Q: The target is LIN1550 protein from Campylobacterales: MTGISTKGIYGLGALYYLTLNLHKPSIQISEISQNTNIPQNYLEQILANLKKAGFLKSIRGPKGGYALAMPPEQIIVYDILEALEGGLCAIECRTDIEALKLFWEDAGSKVRQIFSLSLKDLLRYEEMIQRGNMYFI

The starting minibinder is: SLEEDIAEFREILRRLEYILERVKDDIEREAIRSAIREIRRYFANGGDASEADRKNRRSQAMQLSILFARENQ

Here is the predicted structure of the unmutated complex.
Amino acid sequence: MTGISTKGIYGLGALYYLTLNLHKPSIQISEISQNTNIPQNYLEQILANLKKAGFLKSIRGPKGGYALAMPPEQIIVYDILEALEGGLCAIECRTDIEALKLFWEDAGSKVRQIFSLSLKDLLRYEEMIQRGNMYFI
Amino acid sequence: SLEEDIAEFREILRRLEYILERVKDDIEREAIRSAIREIRRYFANGGDASEADRKNRRSQAMQLSILFARENQ
Repeated sequence: MTGISTKGIYGLGALYYLTLNLHKPSIQISEISQNTNIPQNYLEQILANLKKAGFLKSIRGPKGGYALAMPPEQIIVYDILEALEGGLCAIECRTDIEALKLFWEDAGSKVRQIFSLSLKDLLRYEEMIQRGNMYFI
Repeated sequence: SLEEDIAEFREILRRLEYILERVKDDIEREAIRSAIREIRRYFANGGDASEADRKNRRSQAMQLSILFARENQ
């Protein structure tokens, strides 16, 4: 079982930053790198792969950069991680024991459910932070 | 100084080349290759960049080398 790597964490972070800044038509990679603390050469490759997967688009020109290719409510965390990790929970059961085949299929389904949040759903955590800060003022 | 900058870039380059021999993930490998190309470009151009730009690129390249060294031990 491979865990979630830094690549997956960084890819989610980059797309989340774009989600927080939807008012901008595009965001340059240097801005993303600086605000996510992802090394720019690594971010370039992560964003290239996320573009290939259809989650974001590049915009040409002197004010170009990256933007989400679809509404954030349509971008699911599990799908981001799967695109970057190469099959996060593709459990192909290699057991001949039928009961354990059912167990592994059920386990895989539950892992998928845990990460079945959209980028828009993640904005809920921004609200939790803001409410916590106001509560302690 | 320029001499100190060149020495640091050579050490970072050596680290990146060492890590590249051990990293298997394609995305990570391409990030390392990109950083190596940028350092070699600076050497080929005689370090034709501002001091601030050199410091930024050194910091990013070092950060990358440390990150992947830890992930691939």

A: All structures and binding effects here are computed predictions, not measurements.

Q: What happens when the binder's Phe68 goes to Met and Arg70 to Glu? Both are in helix 3, where Phe68 rests on the target's Tyr42 and Arg70 has no stable target contact.

A: The design is predicted to bind much more tightly and becomes the reference. Met68 still lies against Tyr42, and Glu70 makes no contact. Flexible methionine may fit the ring better, though the charge reversal could also contribute.

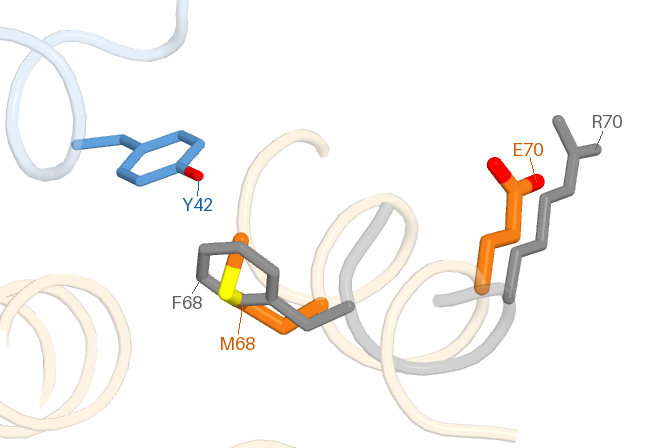
Phe68 to Met and Arg70 to Glu with target Tyr42; old side chains are gray, new ones orange and target residues blue. Only one of the repeated predictions is pictured each time, with dashes for its possible hydrogen bonds; some don't hold up in repeat predictions, and the text doesn't count them.

Q: And Arg14 to Glu with Gln63 to Ile? Arg14, in helix 1, is off the interface; Gln63 hydrogen-bonds to the backbone of target Asn37 and touches Pro39.

A: The pair is predicted to impair binding severely, so the reference stays. No reliable complex emerges. Isoleucine cannot make that hydrogen bond, a plausible cause, although Glu14 may share responsibility.

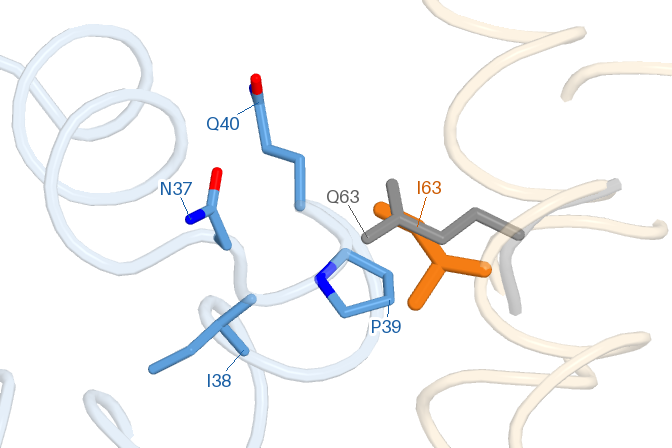
Gln63 to Ile, overlaid on the reference pose, with target Asn37, Ile38, Pro39 and Gln40.

Q: What about Glu28 to Lys and Leu64 to Arg? Glu28, in helix 2, touches target Tyr42, while Leu64 covers Pro39 and Tyr42.

A: This design comes out far behind in the prediction and is dropped. Its placement is uncertain. Arginine may suit those rings less well than a compact hydrophobic leucine, and both mutations add positive charge.

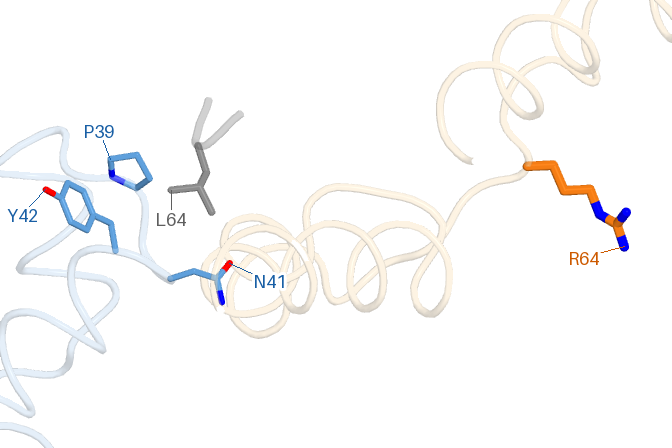
Leu64 to Arg, overlaid on the reference pose, with target Pro39, Asn41 and Tyr42.

Q: How do Phe9 to Leu and Tyr18 to Ala fare? Neither helix 1 residue has a lasting target contact.

A: They are predicted to improve binding, and both enter the reference. The new residues also stay off the target, so contacts do not explain the gain. Alanine favors helices and leucine might alter internal packing, so the effect could come through the binder's fold.

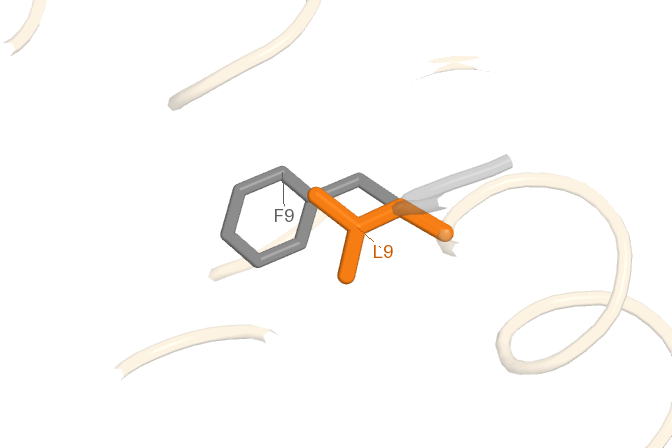
Close-up of Phe9 to Leu, with no target residue near enough to draw.

Q: What of Arg15 to Met, in helix 1, with Ala61 to Asn, in helix 3? Neither position engages the target.

A: The design is predicted to bind far more weakly, and neither is kept. No trustworthy binding arrangement appears, and lost direct contacts cannot explain that. Asparagine is a poor helix former and might disturb the stretch carrying the binder's Gln60, Gln63 and Leu64.

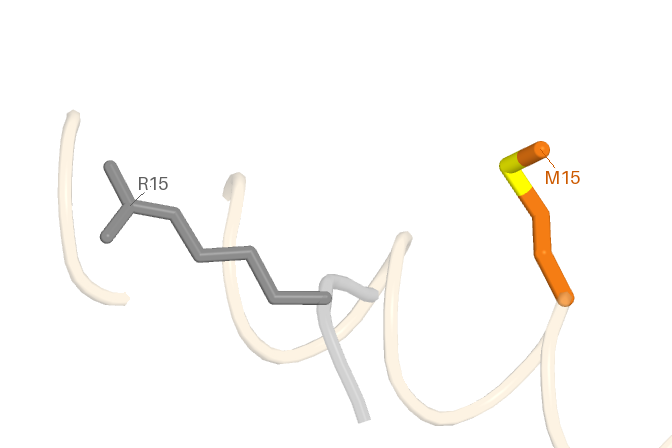
Arg15 to Met, overlaid on the reference pose, with no target residue in range.

Q: Suppose Ala31 goes to Val and Leu64 to Lys. Ala31, in helix 2, sits against target Tyr42, and Leu64 against Pro39.

A: That falls far behind in the prediction, leaving the reference unchanged. The binder has no well-defined position. Branched valine may crowd Tyr42, and lysine again puts charge on an apparently hydrophobic patch; either could be responsible.

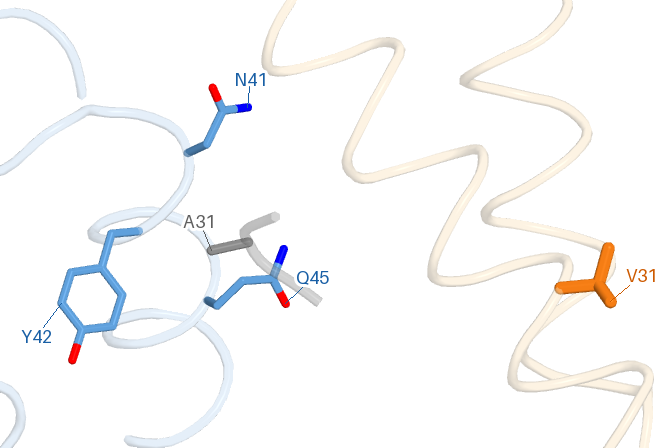
Ala31 to Val, overlaid on the reference pose, with target Asn41, Tyr42 and Gln45.

Q: And Glu30 to Lys, Glu38 to Gln and Ala61 to Asn? In helix 2, Glu30 leans on target Gln45 and Glu38 hydrogen-bonds to Asn41; Ala61 makes no contact.

A: Together they are predicted to impair binding greatly and are set aside. The complex is too uncertain to read contacts from. Lysine and glutamine could in principle preserve the old interactions, so suspicion falls on the recurring Asn61.

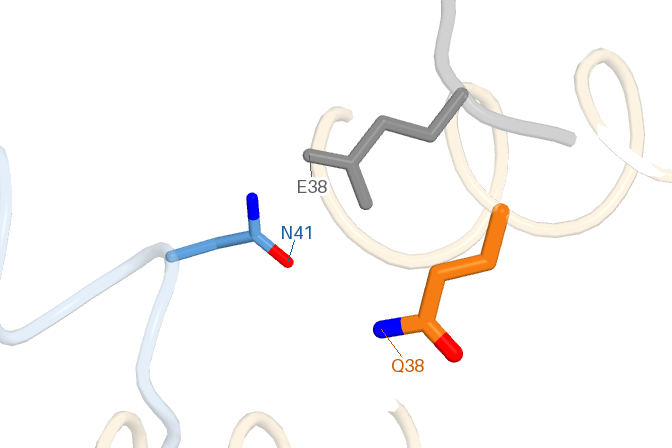
Glu38 to Gln, overlaid on the reference pose, with target Asn41.

Q: What about Ile27 to Trp with Ala31 to Tyr? Ile27, in helix 2, nestles among target Lys7, Tyr42, Gln45 and Asn49, and Ala31 meets Tyr42.

A: Predicted binding is much weaker, so the reference stands. The binder finds no convincing placement. These large rings, a helical turn apart, probably need more room than the surface around Tyr42 offers.

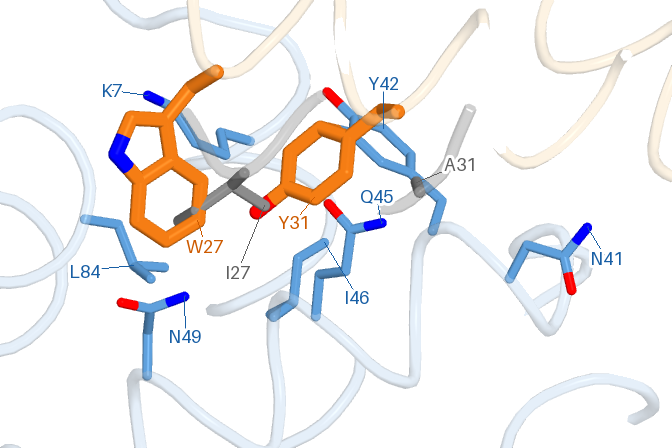
Ile27 to Trp and Ala31 to Tyr with target Lys7, Asn41, Tyr42, Gln45, Ile46, Asn49 and Leu84.

Q: How about Ala31 to His, Ala35 to Val and Leu64 to Phe? Ala31 contacts target Tyr42, Ala35 just grazes Asn41, and Leu64 lies on Pro39.

A: The design comes out far behind in the prediction and is discarded. No dependable complex forms. Every mutation adds bulk, so crowding is plausible. Phenylalanine is uncharged, which suggests that position 64 may need leucine's shape as well as its hydrophobicity.

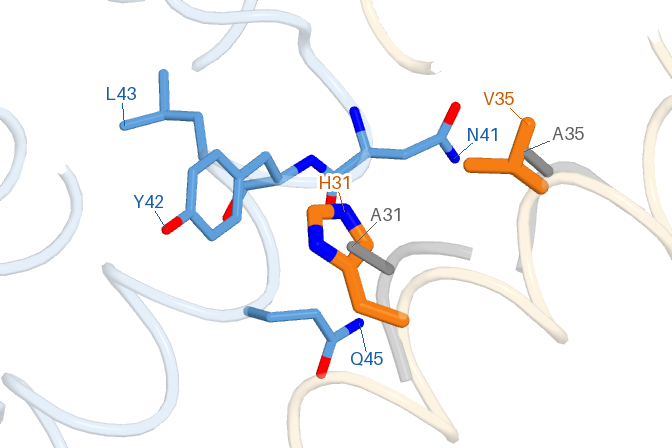
Ala31 to His and Ala35 to Val, overlaid on the reference pose, with target Asn41, Tyr42, Leu43 and Gln45.

Q: What happens with Ile27 to Ala, Leu67 to Phe and Glu71 to Gln? Ile27 fills its site beside target Tyr42. In helix 3, Leu67 touches Tyr10, Pro39 and Tyr42, and Glu71 lies against Thr6 and hydrogen-bonds to it.

A: The design is predicted to bind far more weakly, and none is retained. How it would dock is unclear. Alanine probably leaves a gap where isoleucine was, while phenylalanine may overfill its site and glutamine may weaken the hydrogen bond.

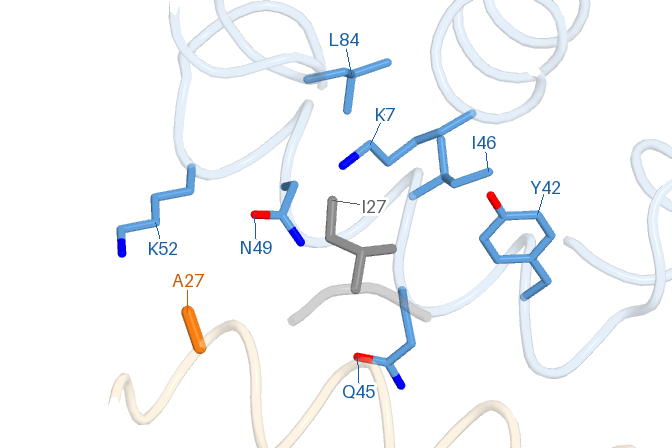
Ile27 to Ala, overlaid on the reference pose, with target residues including Lys7, Tyr42, Gln45 and Asn49.

Q: And Asp25 to Glu with Ile27 to Val? Asp25, in the loop before helix 2, forms a salt bridge with target Lys7, which Ile27 also touches along with Tyr42, Gln45 and Asn49.

A: These are predicted to impair binding, so the reference holds. Glu25 keeps the salt bridge, and Val27 keeps its neighbors except Asn49. The binder's Ala31 and Ser34 gain packing against target Asn41. Shorter valine may underfill the site, though the longer Glu25 could also cost something.

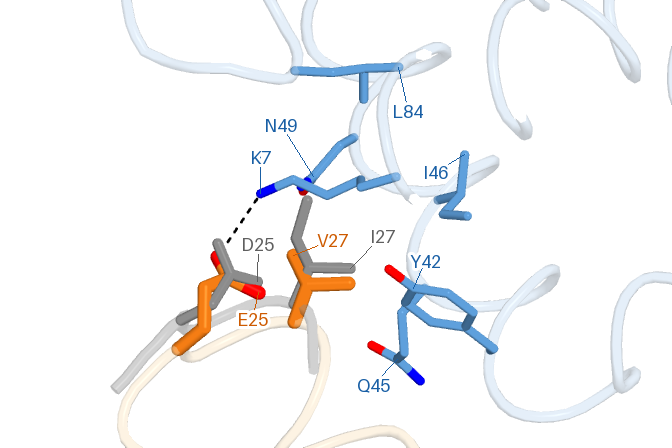
Ile27 to Val and Asp25 to Glu with target residues including Lys7, Tyr42, Gln45 and Asn49.

Q: What about Glu21 to Pro, Glu30 to Lys and Arg33 to Glu? Glu30 rests on target Gln45; Glu21 in helix 1 and Arg33 in helix 2 have no steady target partner.

A: This design comes out ahead in the prediction and becomes the reference. Lys30 still meets Gln45, while Pro21 and Glu33 stay clear. The binder's Asp25 gains packing on Lys7, and Ala31 on Asn41. Proline might reshape the approach to the loop, and Lys30 could pair with Glu33, but no single mutation can be credited. Lys30 alone seems unlikely to explain its earlier setback.

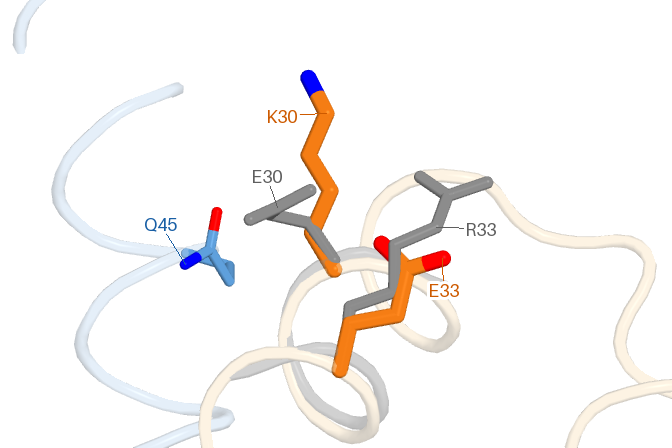
Glu30 to Lys and Arg33 to Glu with target Gln45.

Q: How does Asp25 to Glu fare with Leu67 to Phe? Asp25 touches and salt-bridges target Lys7; Leu67 contacts Tyr10, Pro39 and Tyr42.

A: The pair is predicted to impair binding sharply and is not adopted. Glu25 keeps the salt bridge but loses the packing, and Phe67 adds target Thr6 to its neighbors. Elsewhere, binder Ile27 trades Asn49 for Ile46, Glu28 leaves Tyr42, Leu64 gains Asn41, and Gln60's hydrogen bond moves from Gln40's backbone to its side chain. The larger ring may be displacing the binder, although Glu25's part is unresolved.

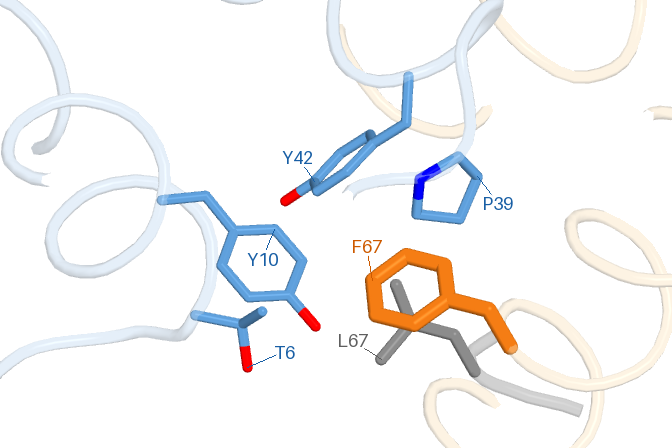
Leu67 to Phe with target Thr6, Tyr10, Pro39 and Tyr42.

Q: And Arg15 to Met, Glu38 to Gln and Ser65 to Ala? Glu38 hydrogen-bonds to target Asn41 near the like-charged Glu44; the others are off the interface.

A: The design is predicted to bind more weakly, so the reference remains. Gln38 keeps the hydrogen bond without the like-charge pairing, and Met15 and Ala65 make no contact. The contacts leave the loss unexplained, though a neutral amide may accept hydrogen bonds less strongly than a carboxylate.

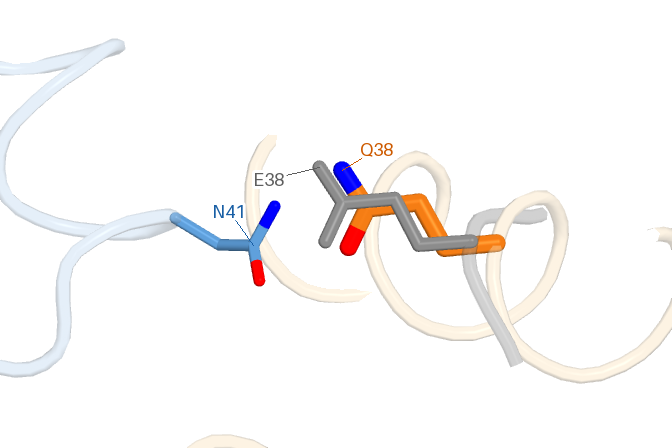
Glu38 to Gln with target Asn41.

Q: What of Leu2 to Lys, at the start of helix 1, with Ala61 to Asn? Neither has a stable target contact.

A: It lands far behind in the prediction and is dropped. Once more the docking is unreliable. This has accompanied Asn61 with different partner mutations each time, which suggests that it disrupts helix 3, although it never appears alone.

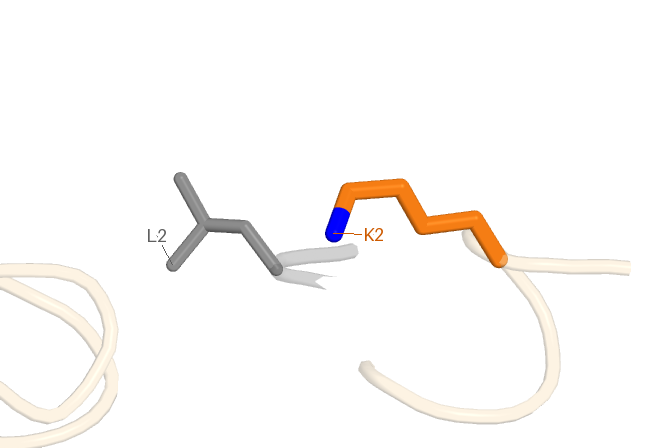
Leu2 to Lys, overlaid on the reference pose, with no target residue in range.

Q: How about Arg15 to Met, Ile32 to Val and Glu38 to Gln? Of these, only Glu38 meets the target, bonding to Asn41 near Glu44.

A: Predicted binding is weaker, and the reference is unchanged. Gln38 again keeps the hydrogen bond, Met15 and Val32 stay off the target, and binder Ile27 gains target Ile46. The recurring Met15 or Gln38 may carry the cost, but the contacts do not say which.

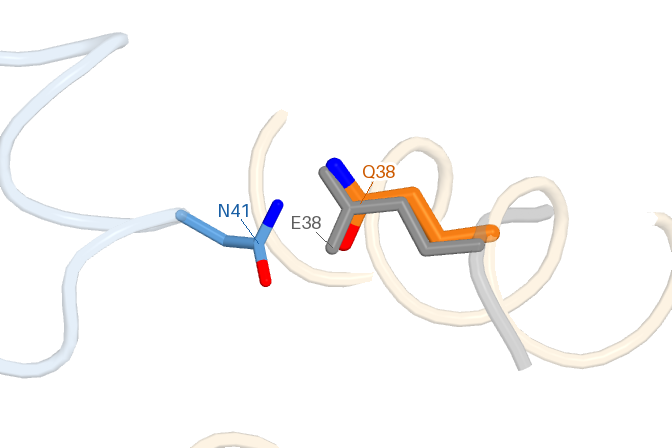
Glu38 to Gln beside target Asn41.

Q: Which design is best overall?

A: The reference carrying Phe9 to Leu, Tyr18 to Ala, Glu21 to Pro, Glu30 to Lys, Arg33 to Glu, Phe68 to Met and Arg70 to Glu. It is predicted to bind much more tightly than the start, with a confidently modelled interface.

Its sequence is: SLEEDIAELREILRRLEAILPRVKDDIERKAIESAIREIRRYFANGGDASEADRKNRRSQAMQLSILMAEENQ

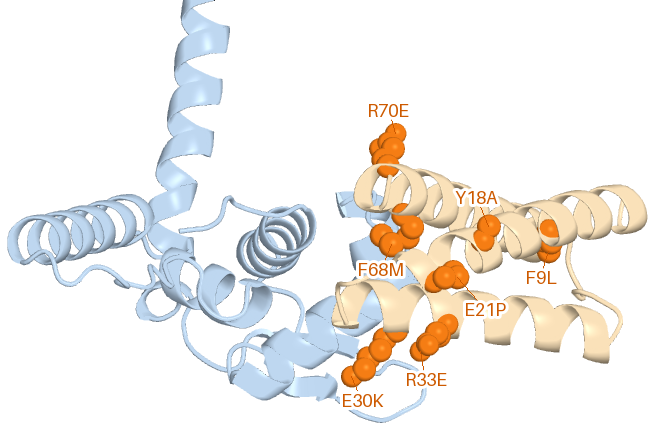
The whole final complex, with the target pale blue, the binder pale orange and the mutated side chains as orange spheres.

Q: What does this target want from a binder?

A: The predictions favor closely fitted, nonaromatic side chains from helices 2 and 3 around the target's Tyr42 and Pro39: Ile27, a small Ala31, Leu64, Leu67 and flexible Met68, with Glu28 and Lys30 alongside.

Polar binder residues border that patch. Asp25 pairs with target Lys7, while Ser34 and Glu38 hydrogen-bond to Asn41, Gln60 to Ser33 and Gln40's backbone, Gln63 to Asn37's backbone, and Glu71 to Thr6.

The predictions disfavor designs that shrink or enlarge Ile27, add bulk at 31 or 67, put positive charge or a ring at 64, remove Gln63's hydrogen bond, or place asparagine at 61. Because mutations always come in groups, these single-position preferences remain inferences.